Student: The target is a STAS/SEC14 domain-containing protein from Rhodospirillales: MGISWKIHKAENLVSFSVFGQSSLLETVDALRDLATAPDFRSGMRRLYVCDDDLTAAPGLDSTQGAFVDVLGFQIAKMFDHPATAALVYRRDNTVAADRFANTARVCDEIYARDGKGPMDRKVFEDIEDAVAWLNLPPGFRPL

The starting binder is a 113-residue nanobody: DVQLVESGGGLVQPGGSLRLSCAASESIASIDFMAWYRQGPGEQRELVAVIGSGGRTVYADSVKGRFTISRDNAKNMVYLLMSNLRPEDTAVYYCNRLIGGPWGQGTQVTVSS

Modelled complex:
Amino acid sequence: MGISWKIHKAENLVSFSVFGQSSLLETVDALRDLATAPDFRSGMRRLYVCDDDLTAAPGLDSTQGAFVDVLGFQIAKMFDHPATAALVYRRDNTVAADRFANTARVCDEIYARDGKGPMDRKVFEDIEDAVAWLNLPPGFRPL
Amino acid sequence: DVQLVESGGGLVQPGGSLRLSCAASESIASIDFMAWYRQGPGEQRELVAVIGSGGRTVYADSVKGRFTISRDNAKNMVYLLMSNLRPEDTAVYYCNRLIGGPWGQGTQVTVSS
Repeated sequence: MGISWKIHKAENLVSFSVFGQSSLLETVDALRDLATAPDFRSGMRRLYVCDDDLTAAPGLDSTQGAFVDVLGFQIAKMFDHPATAALVYRRDNTVAADRFANTARVCDEIYARDGKGPMDRKVFEDIEDAVAWLNLPPGFRPL
Repeated sequence: DVQLVESGGGLVQPGGSLRLSCAASESIASIDFMAWYRQGPGEQRELVAVIGSGGRTVYADSVKGRFTISRDNAKNMVYLLMSNLRPEDTAVYYCNRLIGGPWGQGTQVTVSS
């Protein structure tokens, strides 16, 4: 299992820990579970923290693109526009970069059909910079 | 809320086939994604297959090539054709929309070893 989430109700935030050999299917399942959590609210912002050793799940094929479509749809429907996301991963982590960029692209296409602007997202290498960008208190512990 | 009733499960030998059905209480034509899930004994519920309103399908690696999801919007039905069944496919199978919605009772599939 390569993804877990935690709701921070006071901070209007959901944090995600992304680690190990994470698959898009596991992410789809995690978002489905989050949508039914009692404290989940569509207005919450998102913070993703990716481990340095994150790898792609084996067996990736052309149907993995269709899972990206599912993820983009989930984000667009679960979170109020612009689905604000801070993304923490190392600059050279191409697995994380590709996954988030492709998911954002699909979400943005859905928003565009509704005449809305793109997802409000930003990438950071340092979690403290992400915390600051989200206007969270110094010393906030997202995981 | 769309009510969903699963059927078509049963006892089958390894290598056998089953077709699961999911009847919706109201139109599914406007639902972007419908899905089949399964939950084995003592396990977490897992996503098995997804089908979009435009007919695009996605499968878990464990079932790819063996299972086929389809939808008939006119009949408000979603199907899962399962072929070459294995003992590890033994589970309660659930149909649902991808986001939200209550779970039905599911339909038991048992693949005897």

How does it sit on the target?

Tutor: It has no reliably predicted position, so its residues have no known partners. All structures and binding effects here are computed estimates, untested by experiment. Numbering runs sequentially along each chain, not by an antibody scheme. Each step is compared with the working design, the best so far, and only improvements are kept.

Student: Should I99N, in the binder's CDR3, go into the affinity-maturation round?

Tutor: No; it is predicted to undermine binding. The nanobody remains unplaced, so no contacts explain why.

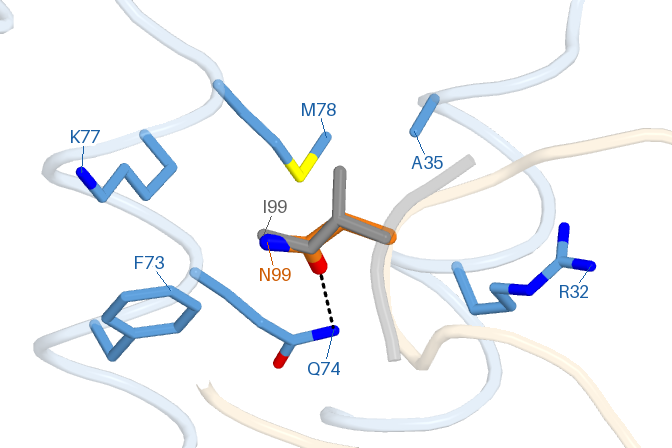
I99N near target F73, Q74 and K77, with the old side chain gray, the new one orange and target residues blue. Dashes in these pictures mark polar contacts in a single prediction; a bond that most other predictions lack is treated as absent in the text.

Student: Any binding penalty from D32R, in CDR1?

Tutor: Yes, a predicted penalty. The charge reverses, and the binding position stays uncertain.

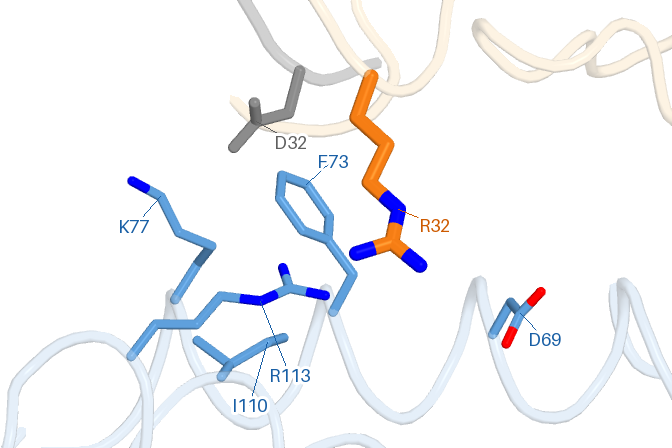
D32R with target D69, F73 and K77.

Student: What consequence does R56N/N96R, spanning CDR2 and CDR3, have for binding?

Tutor: Modeled binding becomes weaker. No clear arrangement emerges, and neither replacement can be blamed alone.

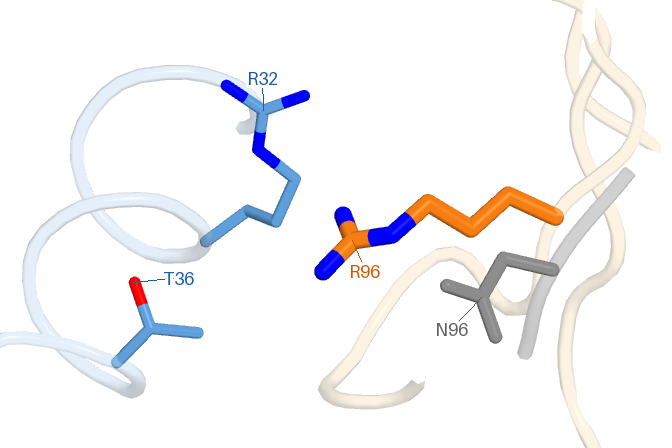
N96R with target R32 and T36.

Student: Gain, loss or no change from F33L/V50L/R56L, across CDR1 and CDR2?

Tutor: A predicted loss, again without a structure dependable enough to interpret.

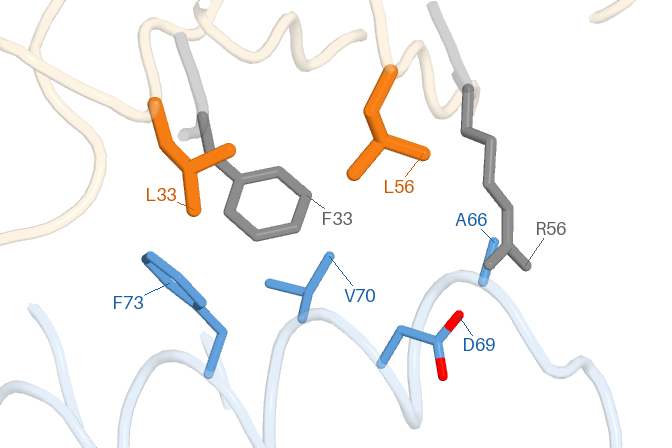
F33L/R56L with target A66, D69, V70 and F73.

Student: Does L98W, in CDR3, compromise recognition of the target?

Tutor: Yes, in the prediction. With this larger side chain, the nanobody still finds no definite site.

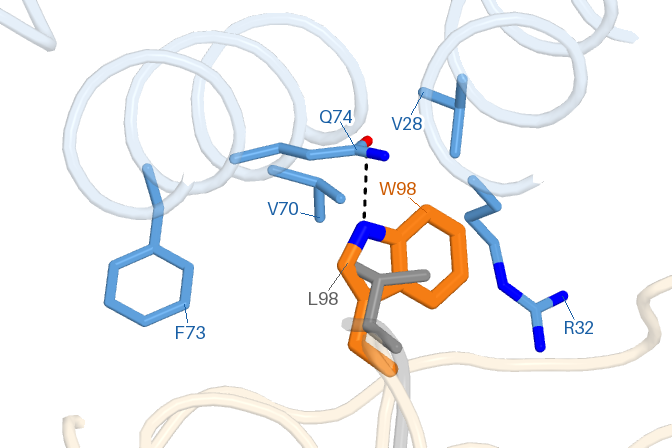
L98W with target V28, R32, V70 and F73.

Student: Tighter or looser binding after L98I?

Tutor: Tighter, as modeled, and it enters the working design. The nanobody now settles against a helix, where I98 packs against target V70, F73 and Q74 and makes a backbone hydrogen bond to Q74. Isoleucine branches closer to the backbone than leucine, and that shape may suit this surface better.

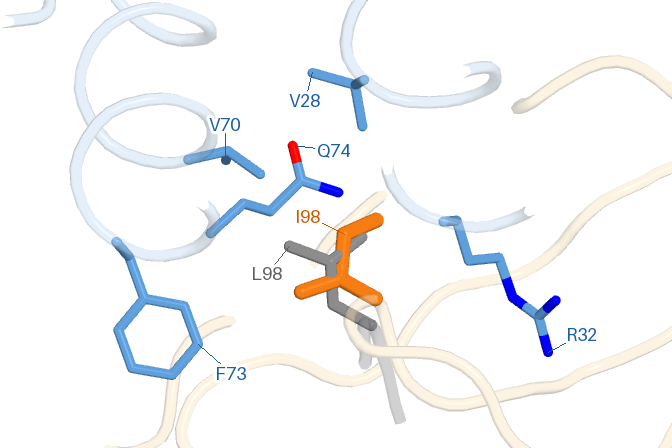
L98I with target V70, F73 and Q74.

Student: Binder F33 rests against target V70 and F73. Should F33Y go into the maturation round?

Tutor: Yes; it is expected to boost binding and is kept. Tyrosine retains the ring and both hydrophobic partners, so the contacts don't reveal what its hydroxyl adds.

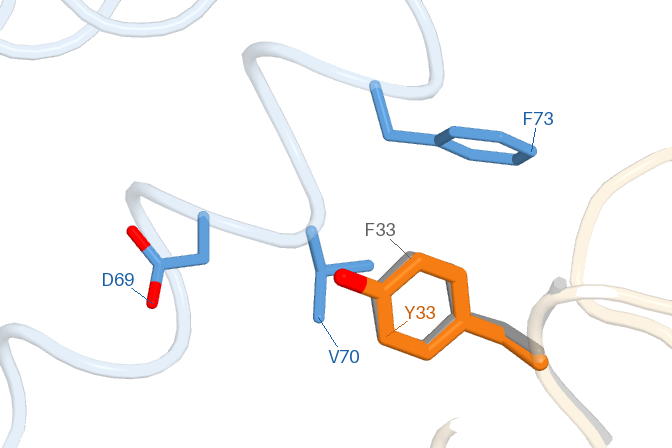
F33Y with target D69, V70 and F73.

Student: Binder I99 lies against target F73, Q74 and K77. Any penalty from I99F?

Tutor: Yes, a large predicted one. The nanobody loses its defined position, perhaps because a rigid ring cannot fit where isoleucine does.

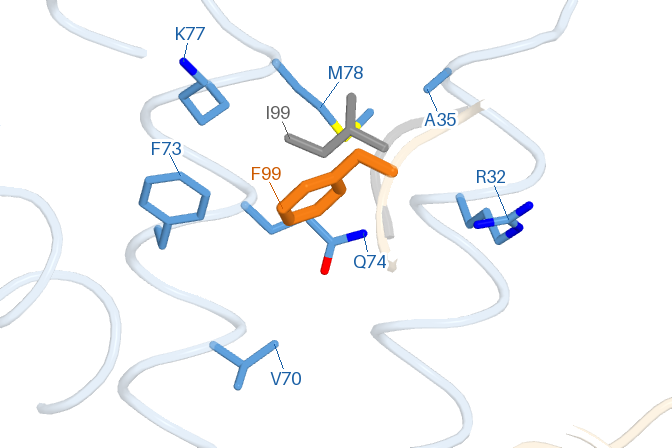
I99F with target F73, Q74, K77 and M78.

Student: Binder D32 touches target F73, while I98 and I99 together cover target V70, F73, Q74 and K77. What does D32L/I98L/I99F do to binding?

Tutor: Predicted binding becomes much weaker, with no reliable placement. I99F is damaging alone and might suffice to explain this, though the others may contribute.

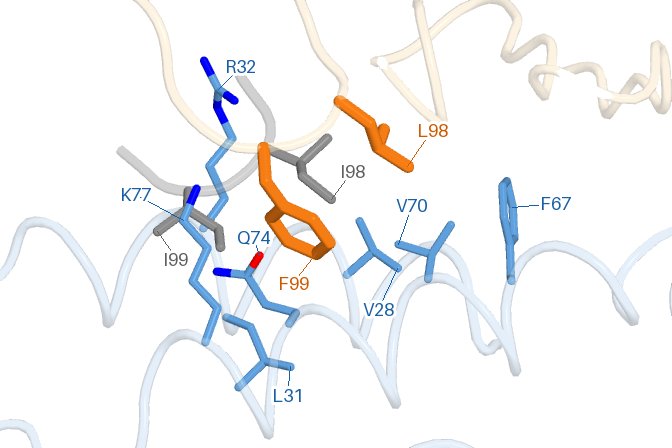
I98L/I99F with target V28, R32, V70 and Q74.

Student: Binder G100, in CDR3, only grazes target R32, A35 and T36. Gain, loss or no change from G100L?

Tutor: A computed loss, although leucine packs against target A35 and T36, and binder N96 gains a hydrogen bond to target R32. Possibly the loop needs glycine's flexibility more than it needs extra contact.

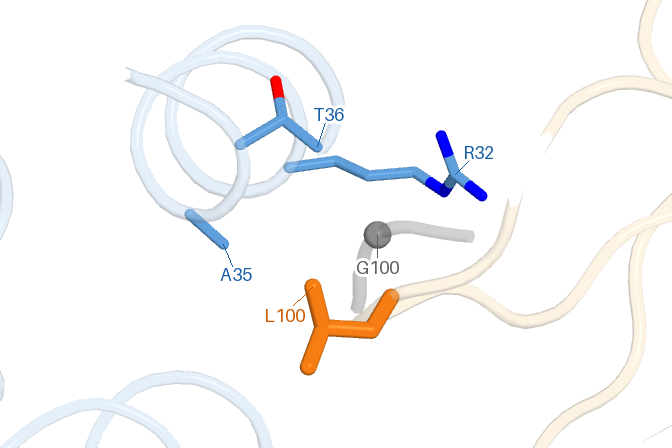
G100L with target R32, A35 and T36.

Student: Binder Y33, I98 and I99 share the target patch of V70, F73, Q74 and K77. Does Y33L/I98F/I99Y compromise recognition?

Tutor: Yes, predicted recognition suffers badly, and the docking becomes uncertain. Crowding in CDR3 and losing the CDR1 ring are both plausible causes, which this step cannot separate.

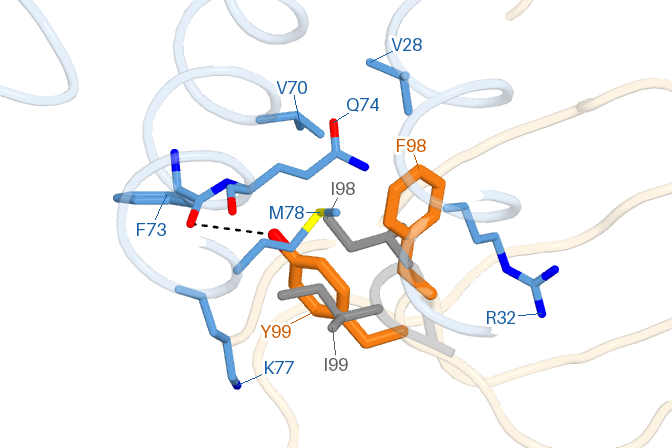
I98F/I99Y with target V70, F73, Q74 and K77.

Student: Tighter or looser after Y33L alone, replacing the ring that meets target V70 and F73?

Tutor: Far looser in the prediction, with no settled position. Phenylalanine and tyrosine both support docking, which suggests that this patch favors a broad aromatic face over a merely hydrophobic side chain.

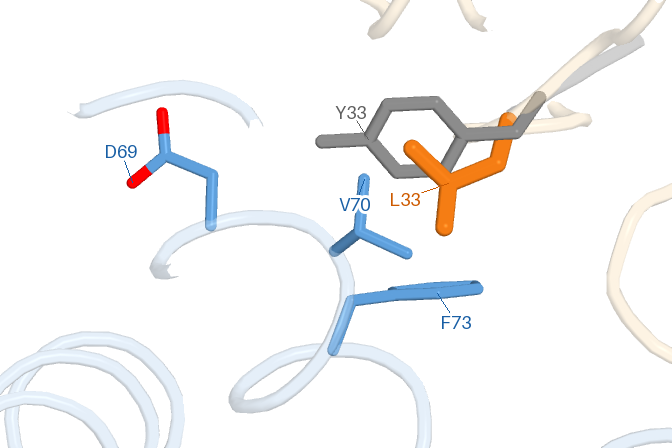
Y33L with target D69, V70 and F73.

Student: Binder D32 contacts target F73, V58 in CDR2 contacts target A66 and F67, and R97 in CDR3 brushes target R32. Should D32E/V58A/R97F go into the maturation round?

Tutor: Yes; modeled binding improves, and all three join the working design. E32 still meets target F73, A58 keeps only target F67, and F97 still just brushes target R32. Binder framework residue K64 gains a salt bridge to target D61 and packs against target T63. The nanobody may sit a little differently, but no single replacement can take the credit.

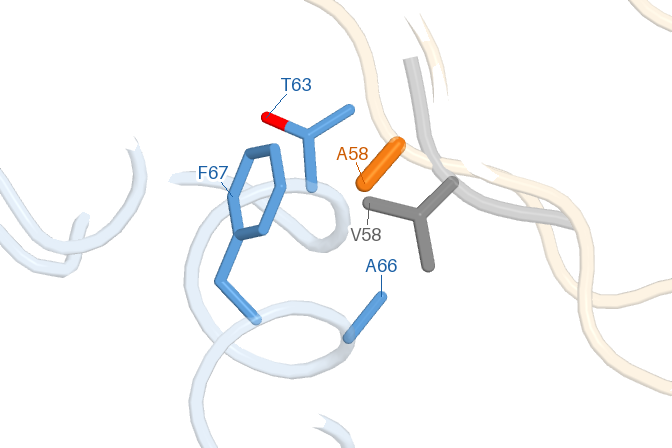
V58A with target T63, A66 and F67.

Student: Binder R56 touches target A66 and forms a salt bridge with target D69. Binder A58 meets target F67, and I98 holds target V70, F73 and Q74. Any penalty from R56N/A58V/I98L?

Tutor: Yes, a predicted penalty. Neutral N56 loses the salt bridge and hardly reaches either partner, while V58 regains target A66. L98 shifts to target V28 and V70, its backbone hydrogen bond moving from target Q74 to R32, and binder K64 leaves target T63. The lost charge pair and rearranged CDR3 packing could each cost something.

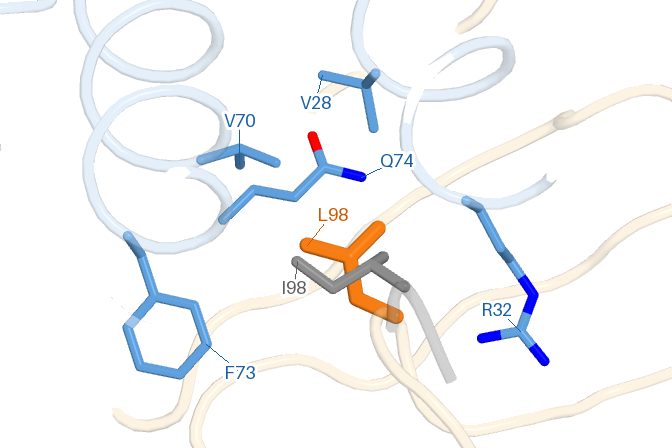
I98L with target V28, R32, V70 and Q74.

Student: In the binder's CDR2, G52 has no steady partner and T57 skims target A66. What consequence does G52K/T57A have?

Tutor: Predicted binding becomes stronger, and both are kept. Neither new residue consistently touches the target, but binder G100 gains a backbone-to-backbone hydrogen bond with target R32. The benefit may be indirect, and the contacts don't show how it arises.

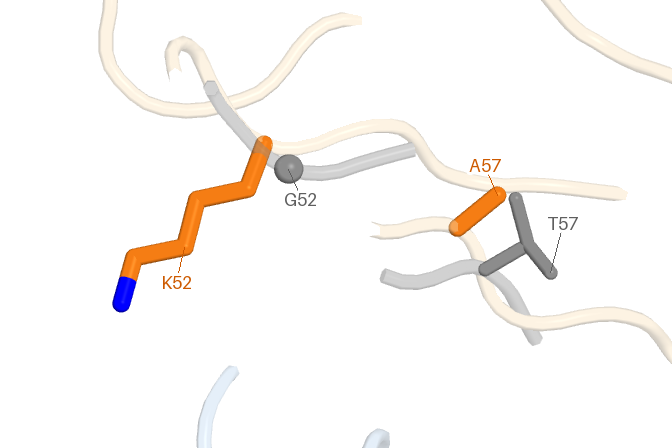
G52K/T57A, with no target residue near enough to draw.

Student: Binder A58 still sits against target F67. Gain, loss or no change from A58Y?

Tutor: A large predicted loss. Tyrosine meets target A66 and hydrogen-bonds to target D69, and binder N96 bonds to target R32. However, binder R56 loses its salt bridge to D69, binder V50 leaves target F67, and binder L47 leaves target V28. The bulky ring probably displaces interactions worth more than those it makes.

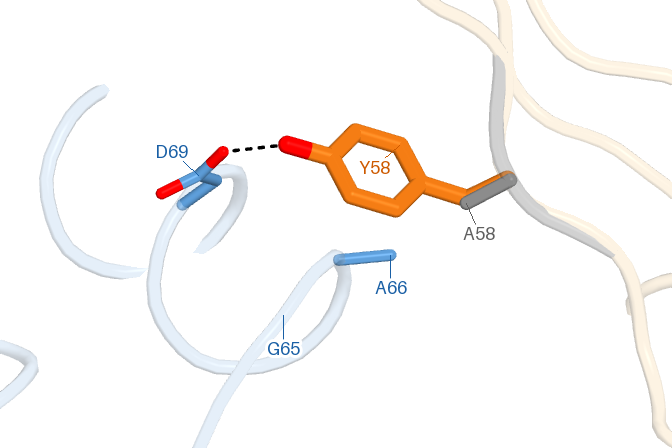
A58Y with target G65, A66 and D69, the old binder overlaid on the new pose.

Student: With A58 on target F67, and I99 now on target F73, Q74, K77 and M78, does A58V/I99Q compromise recognition?

Tutor: Yes, severely, according to the prediction, and the nanobody has no dependable placement. Valine at 58 permits docking in earlier designs, so I suspect the polar glutamine against a largely hydrophobic patch, though this step doesn't isolate it.

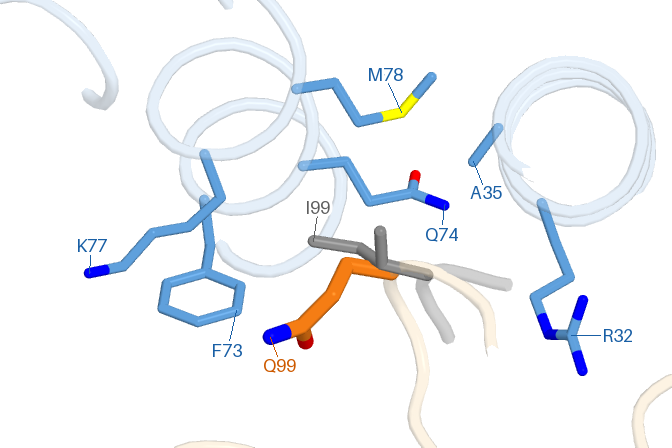
I99Q with target F73, Q74, K77 and M78.

Student: Which design comes out best overall?

Tutor: The one carrying D32E/F33Y/G52K/T57A/V58A/R97F/L98I, with a confidently modeled interface and far better predicted binding than the start: DVQLVESGGGLVQPGGSLRLSCAASESIASIEYMAWYRQGPGEQRELVAVIKSGGRAAYADSVKGRFTISRDNAKNMVYLLMSNLRPEDTAVYYCNFIIGGPWGQGTQVTVSS

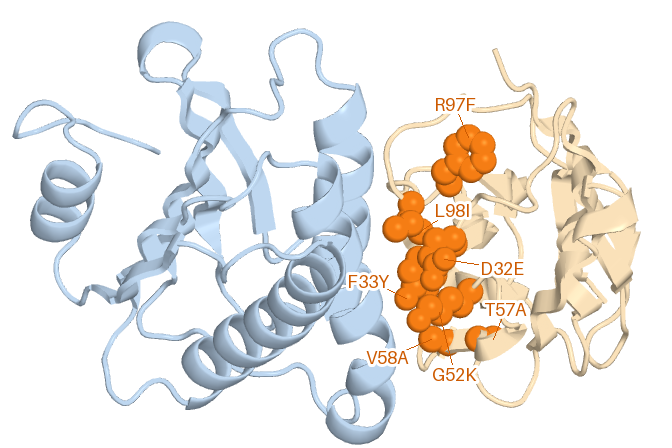
The final complex, target pale blue and binder pale orange, with side chains that differ from the start as orange spheres.

Student: What does this target want from a binder?

Tutor: The predictions favor closely fitted hydrophobic packing on the target helix bearing V70, F73 and Q74. That means isoleucine at binder positions 98 and 99 and an aromatic ring at 33, preferably tyrosine, with E32 alongside.

In CDR2, they favor a small residue at 58, which shares target F67 with binder L47 and V50, and apparently a positive R56 paired with target D69. Target R32 is held by backbone hydrogen bonds from binder G100 and G101 and by the framework rings Y37 and W103.

They argue against large rings at binder positions 58, 98 and 99, polar amides at 99, and leucine at 33 or 100. Added contacts alone are a poor guide: here the predictions favor side chains that fit while leaving their neighbors' interactions intact.